The starting design is a helical minibinder of 102 residues. Its second and third helices lie against a mostly helical surface of Drosophila guanine nucleotide-releasing factor 2 (C3G).

Binder: SPEIQDALERLRQAIDKLEEALRELSKDPNDEAIELLKFAIEILDQAIQRLQNGDPEAIRLLKLALEWIEIALEFDPNDERIKKLADELERIADELSRILKQ

Target: KSLEIAEQMTLLDAELFTKIEIPEVLLFAKDQCEEKSPNLNKFTEHFNKMSYWARSKILRLQDAKEREKHVNKFIKIMKHLRKMNNYNSYLALLSALDSGPIRRLEWQKGITEEVRSFCALIDSSSSFRAYRQALAETNPPCIPYIGLILQDLTFVHVGNQDYLSKGVINFSKRWQQYNIIDNMKRFKKCAYPFRRNERIIRFFDNFKDFMGEEEMWQISEKIKPR

Predicted structure:
């Protein structure tokens, strides 16, 4: 059931997101050292595993009608995720549907239009303006897209010196960092009111049977030869 | 005002204690917490300057310093000295909000 699946995905994401500590995010933005950001690593790894699982689930189906049925189920799940402000899982699934091996397969026009519509939220051409607007209007509970938080903190770090001159602290740099961190902290504080279903949670916590990138391309090319 | 002079003295004492904590942290190569505490001290110095003139901007600066101290504390959450300083700064901010609202 698509709603229950979205709720359980969101509970798991929230547990992983809540464990991320602010020092981890700041240190990762500074030097990308995974040793100093273990909880962040688990969260981003889960994002990637979910995306690759969705791709694998679609590509393993030999029948085109079954592939379309599963894509439509993922679309329904994504609509629920958007309504509950789980942007992170929403984008993990979108990245799967918009991935090269999946996108190149011929889909019904309705599916193609839905995916294009979903991509508008994360359009990077105006510095993610649509997403930032949606996020600014969002009240907790929410799971934001961690990739943009990390990108913003990295840009602030790379684009600004800690000191403007000897002994003169760069307040602008720290103010920008504070605003990003404060927004993240606001979302860490609020829990989702869903009941745990341990069977579904355990499934998503134990992603094991998904394909590598080369295998996915090989299967995609077998389905639709160049 | 006697309430403002009390707040000024308490802020100066907090800076002194933060500098003492900073010297202890400087024995450890965790540079990011050190830089955050240095930044918080600079904000507190600016808050003192504003408060000497009765400028309510002092409250915003004090709250900003507190936020950065709390972030620095997350690098070592069990530092009781910094926890106590954060609590005192919050009390000062609350008192100043009442005093300077008028």
């Amino acid at each position: 059931k698509s709603l229950e699946i979205a709720e359980q995905m969101t509970l798991l994401d929230a547990e992983l997101f809540t464990k991320i500590e602010i020092p981890e995010v700041l240190l990762f933005a500074k030097d990308q050292c995974e040793e100093k950001s273990p909880n962040l690593n688990k969260f981003t790894e889960h994002f990637n595993k979910m995306s690759y699982w969705a791709r694998s689930k679609i590509l393993r189906l030999q029948d085109a009608k079954e592939r379309e049925k599963h894509v439509n189920k993922f679309i329904k799940i994504m609509k629920h995720l958007r309504k509950m402000n789980n942007y992170n899982s929403y984008l993990a699934l979108l990245s799967a549907l918009d991935s090269g091996p999946i996108r190149r397969l011929e889909w019904q026009k309705g599916i193609t239009e839905e995916v294009r519509s979903f991509c508008a939220l994360i359009d990077s051409s105006s510095s993610f303006r649509a997403y930032r607007q949606a996020l600014a209007e969002t009240n907790p509970p929410c799971i934001p897209y961690i990739g943009l938080i990390l990108q913003d903190l990295t840009f602030v770090h790379v684009g600004n010196q800690d000191y403007l001159s000897k002994g003169v602290i760069n307040f602008s740099k720290r103010w920008q960092q504070y605003n990003i961190i404060d927004n993240m902290k606001r979302f860490k504080k609020c829990a989702y009111p869903f009941r745990r279903n341990e069977r579904i949670i355990r499934f998503f916590d134990n992603f094991k049977d998904f394909m590598g990138e080369e295998e996915m391309w090989q299967i995609s090319e077998k389905i639709k030869p160049r | 005002s006697p309430e403002i002079q009390d707040a000024l003295e308490r802020l100066r004492q907090a800076i002194d204690k933060l500098e003492e904590a900073l010297r202890e942290l400087s024995k450890d190569p965790n540079d990011e917490a050190i830089e955050l505490l240095k930044f918080a001290i600079e904000i507190l110095d600016q808050a003192i300057q504003r408060l000497q003139n009765g400028d309510p901007e002092a409250i915003r600066l004090l709250k900003l310093a507190l936020e950065w101290i709390e972030i620095a504390l997350e690098f070592d959450p069990n530092d009781e000295r910094i926890k106590k300083l954060a609590d005192e700064l919050e009390r000062i901010a609350d008192e100043l909000s009442r005093i300077l609202k008028q």

All structures and outcomes here come from computation, not experiment.

## Position 60

Binder Arg60, in helix 3, only grazes target Trp175. What does arginine 60 to tryptophan do to the bound state?

It is predicted to destabilise it, so we keep the starting design as the parent, our best so far. No reliable pose emerges to explain why.

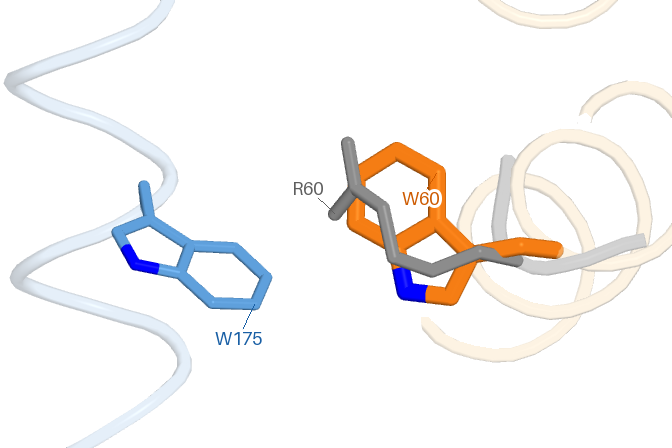
Arginine 60 to tryptophan beside target Trp175, with the old side chain gray, the new orange and the target's blue. Each close-up shows one of several predicted models, with close polar atoms joined by dashes; the text goes by what most predictions agree on, which may be fewer bonds.

## Positions 9 and 67

Binder Glu9, in helix 1, makes no steady contact, while Glu67, in helix 3, rests on target Tyr178 and pairs with Lys185. Would glutamate 9 to arginine with glutamate 67 to leucine tighten or loosen the grip?

Neither, the prediction says, and the parent stays. The pose is too uncertain to interpret.

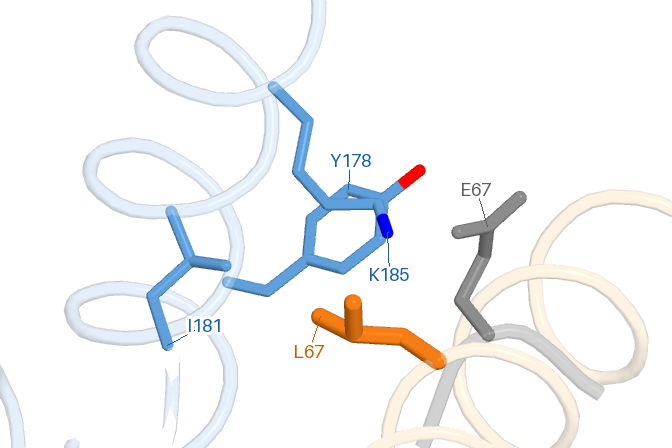
Glutamate 67 to leucine, with target Tyr178, Ile181 and Lys185.

## Positions 14 and 17

Neither of these helix 1 residues engages the target. How do alanine 14 to arginine and lysine 17 to glutamine affect complex formation?

It is predicted to be favoured, and this mutant becomes the parent. The new residues also lack steady contacts, but binder Glu70 gains a salt bridge to target Lys185, and binder Glu35 no longer crowds the like-charged target Asp162. Any benefit is presumably indirect.

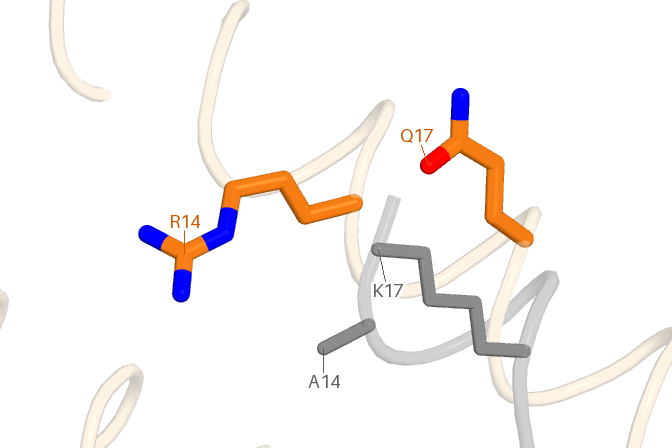
Alanine 14 to arginine and lysine 17 to glutamine, with the old binder overlaid on the new pose.

## Positions 21 and 39

Binder Ala21, in helix 1, lies off the interface, while Phe39, in helix 2, meets target Ile169, Phe171 and Arg174. What would you expect alanine 21 to glutamate and phenylalanine 39 to tryptophan to do to binding strength?

Probably nothing, as modelled, so the parent stands. The larger ring keeps target Ile169 and Arg174 and trades Phe171 for Asp162, perhaps an even exchange.

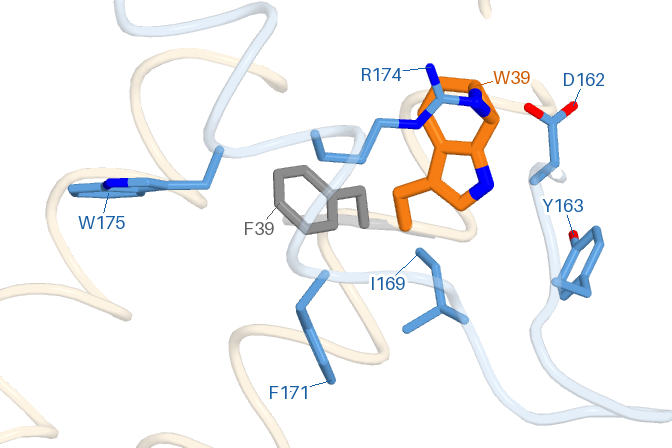
Phenylalanine 39 to tryptophan, with target Asp162, Ile169, Phe171 and Arg174.

## Positions 20, 39 and 67

Binder Glu20, in helix 1, has no steady partner, Phe39 lies by target Phe171, and Glu67 pairs with target Lys185. How does the bound state respond to glutamate 20 to lysine, phenylalanine 39 to tryptophan and glutamate 67 to leucine?

It is predicted to be stabilised, and all three carry forward. Trp39 rests on target Ile169 and Arg174, and Leu67 on target Tyr178 and Ile181, a nonpolar patch that may repay the lost salt bridge. Lys20 stays clear. Both interface mutations have appeared in neutral mutants, so we cannot credit any one change.

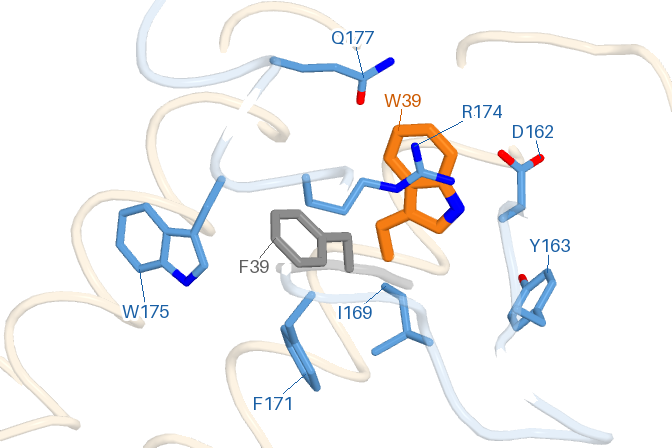
Phenylalanine 39 to tryptophan, with target Tyr163, Ile169, Phe171 and Arg174.

## Positions 7, 10, 12 and 43

Of these, only Ile43, in helix 2, touches the target, at Phe171. Do alanine 7 to lysine, arginine 10 to glutamate, arginine 12 to lysine and isoleucine 43 to methionine tighten or loosen the grip?

They probably loosen the predicted grip, and we keep the parent. Met43 also reaches target Arg174, while binder Glu32 leaves target Leu27. Flexible methionine may fit less snugly, but the helix 1 mutations could equally be responsible.

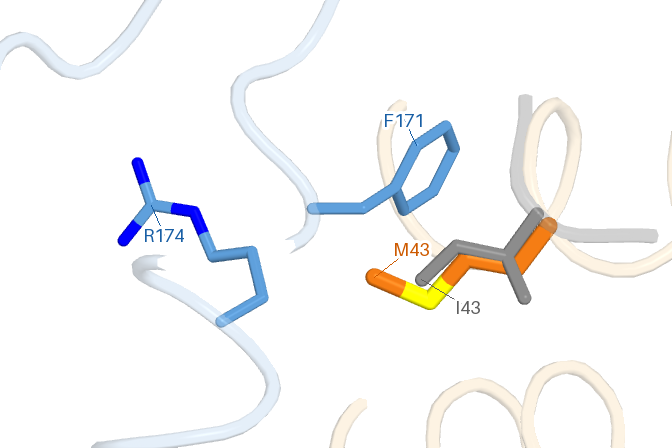
Isoleucine 43 to methionine, with target Phe171 and Arg174.

## Position 32

Binder Glu32, in helix 2, touches target Leu27 and forms a salt bridge with Lys30. What does glutamate 32 to tyrosine mean for complex formation?

It is predicted to be disfavoured, so the parent remains. Tyr32 lies against target Leu26 and Leu27. Binder Glu35 takes over target Lys30 and loses its hydrogen bond to Tyr163, suggesting that the added packing cannot replace the original polar arrangement.

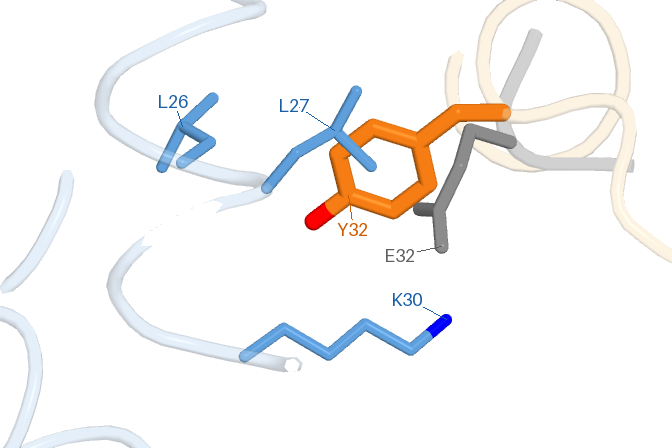
Glutamate 32 to tyrosine, with target Leu26, Leu27 and Lys30.

## Positions 32, 39 and 60

In the parent, Glu32 pairs with target Lys30, Trp39 covers target Ile169 and Arg174, and Arg60 leans on target Trp175. What happens to binding strength with glutamate 32 to arginine, tryptophan 39 to isoleucine and arginine 60 to glutamate?

Predicted binding weakens greatly, and the mutant is dropped. Without a dependable pose, we can only suspect repulsion from target Lys30 and lost packing.

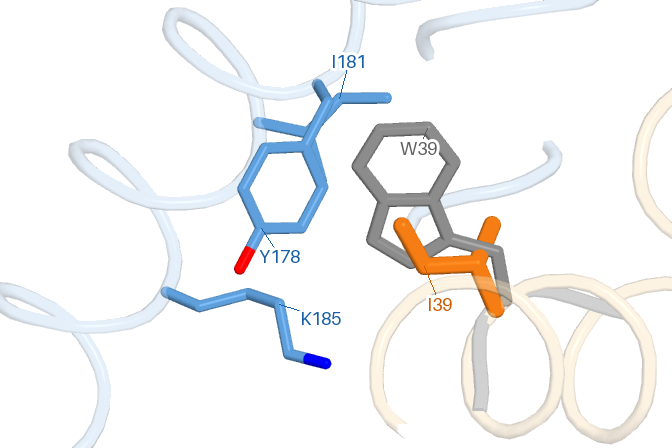
Tryptophan 39 to isoleucine, with the old binder overlaid on the new pose near target Tyr178, Ile181 and Lys185.

## Position 7

Binder Ala7, in helix 1, is outside the interface. How does alanine 7 to lysine alone affect the bound state?

Its computed stability is about the same, and the parent stays. Lys7 finds no partner, which may explain the indifference.

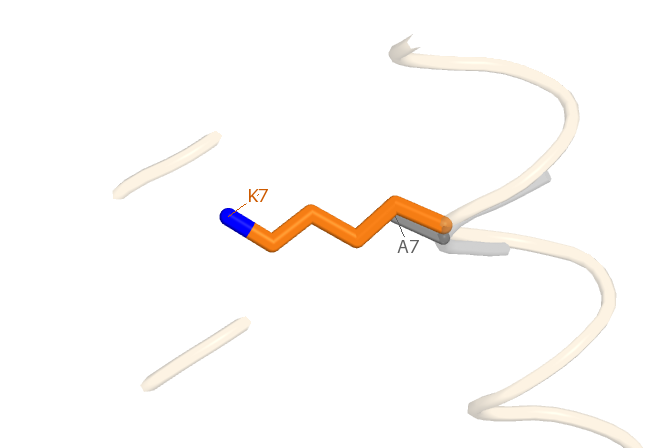
Alanine 7 to lysine, with no target residue nearby.

## Positions 12 and 36

Neither binder Arg12, in helix 1, nor Leu36, in helix 2, holds the target. Would arginine 12 to lysine with leucine 36 to methionine tighten or loosen the grip?

They are predicted to tighten it, giving us a new parent. Met36 just brushes target Leu26, Lys12 stays clear, and binder Trp68 leaves target Ile181. These contacts hardly explain the gain.

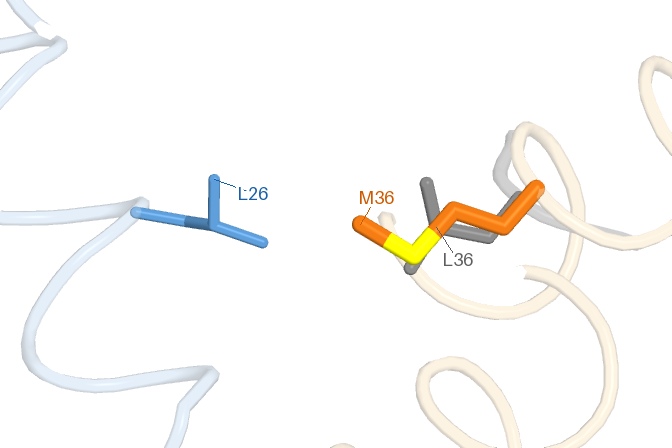
Leucine 36 to methionine, with target Leu26.

## Position 15

Binder Ile15, in helix 1, has no lasting target contact. What do you predict for complex formation after isoleucine 15 to leucine?

It is disfavoured in the prediction, so we retain the parent. Leu15 stays off the interface, yet binder Trp39 loses a hydrogen bond to target Tyr163, and binder Leu67 leaves target Lys185. The altered branching may shift how the helices fit together.

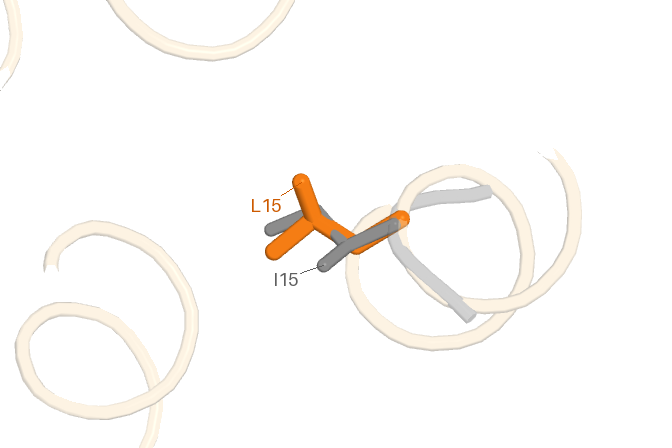
Isoleucine 15 to leucine, with no target residue nearby.

## Position 61

Binder Leu61, in helix 3, sits against target Phe171. What, if anything, should leucine 61 to valine do to binding strength?

We expect little change, and the parent stands. Val61 grazes target Trp175, while binder Leu64 picks up target Phe171, possibly compensating.

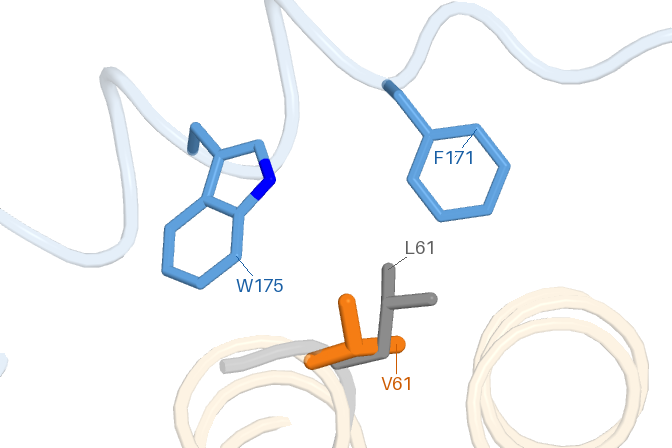
Leucine 61 to valine, with target Phe171 and Trp175.

## Position 76

Binder Asp76 lies in a loop, without a steady target partner. How would you characterise the bound state after aspartate 76 to asparagine?

It is modelled as about equally stable, so the parent remains. Asn76 is likewise unengaged, suggesting that this charge matters little.

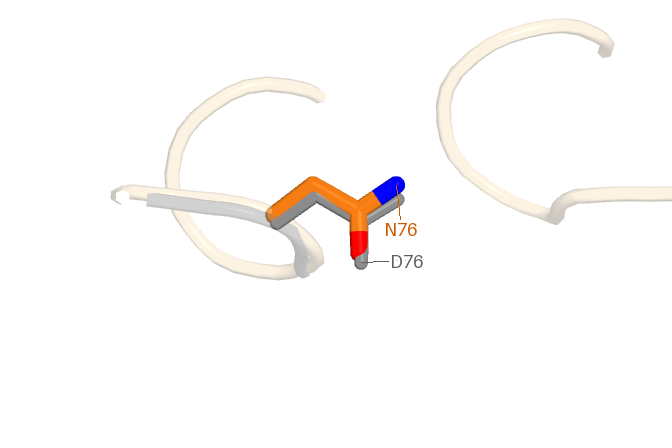
Aspartate 76 to asparagine, with no target residue nearby.

## Positions 7 and 16

Both these helix 1 residues lie off the interface. Do alanine 7 to lysine and aspartate 16 to glutamate tighten or loosen the grip?

Likely neither, by prediction, and the parent stays. Neither new residue engages the target. Binder Trp39 leaves target Ile169 while binder Glu70 settles against target Lys185, shifts that may cancel.

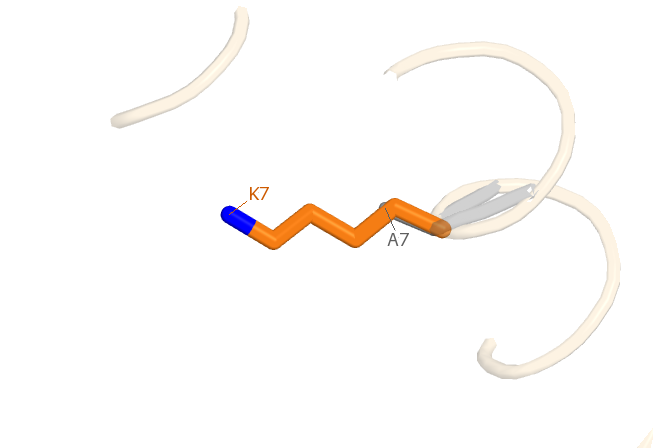
Alanine 7 to lysine, with no target residue in reach.

## What this target wants

The best design is the mutant adding Lys12 and Met36 to the inherited Arg14, Gln17, Lys20, Trp39 and Leu67. It is predicted to bind far better than the start, with moderate confidence in its interface.

Sequence: SPEIQDALERLKQRIDQLEKALRELSKDPNDEAIEMLKWAIEILDQAIQRLQNGDPEAIRLLKLALLWIEIALEFDPNDERIKKLADELERIADELSRILKQ

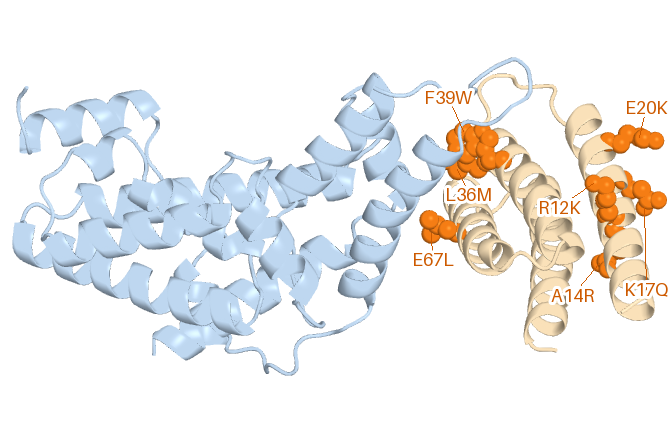
The final complex, with the target pale blue, the binder pale orange and mutated side chains as orange spheres.

The predictions favour a largely nonpolar face on the binder's second and third helices. Binder Trp39 and Ile43 cover target Ile169, with Ile43 also meeting Phe171. Binder Leu64, Leu67, Trp68 and Ile71 follow the target helix from Arg174 to Lys185, and binder Phe75 meets target Pro23 and Leu27.

Around that face, they favour an acid at binder position 32 for target Lys30 and arginine at 60 beside target Trp175, while binder Glu70 and Glu74 pair with target Lys185. They argue against aromatic replacements at 32 or 60 and, less clearly, against reversing those charges. They also favour keeping binder Ile15, although it makes no steady contact with the target.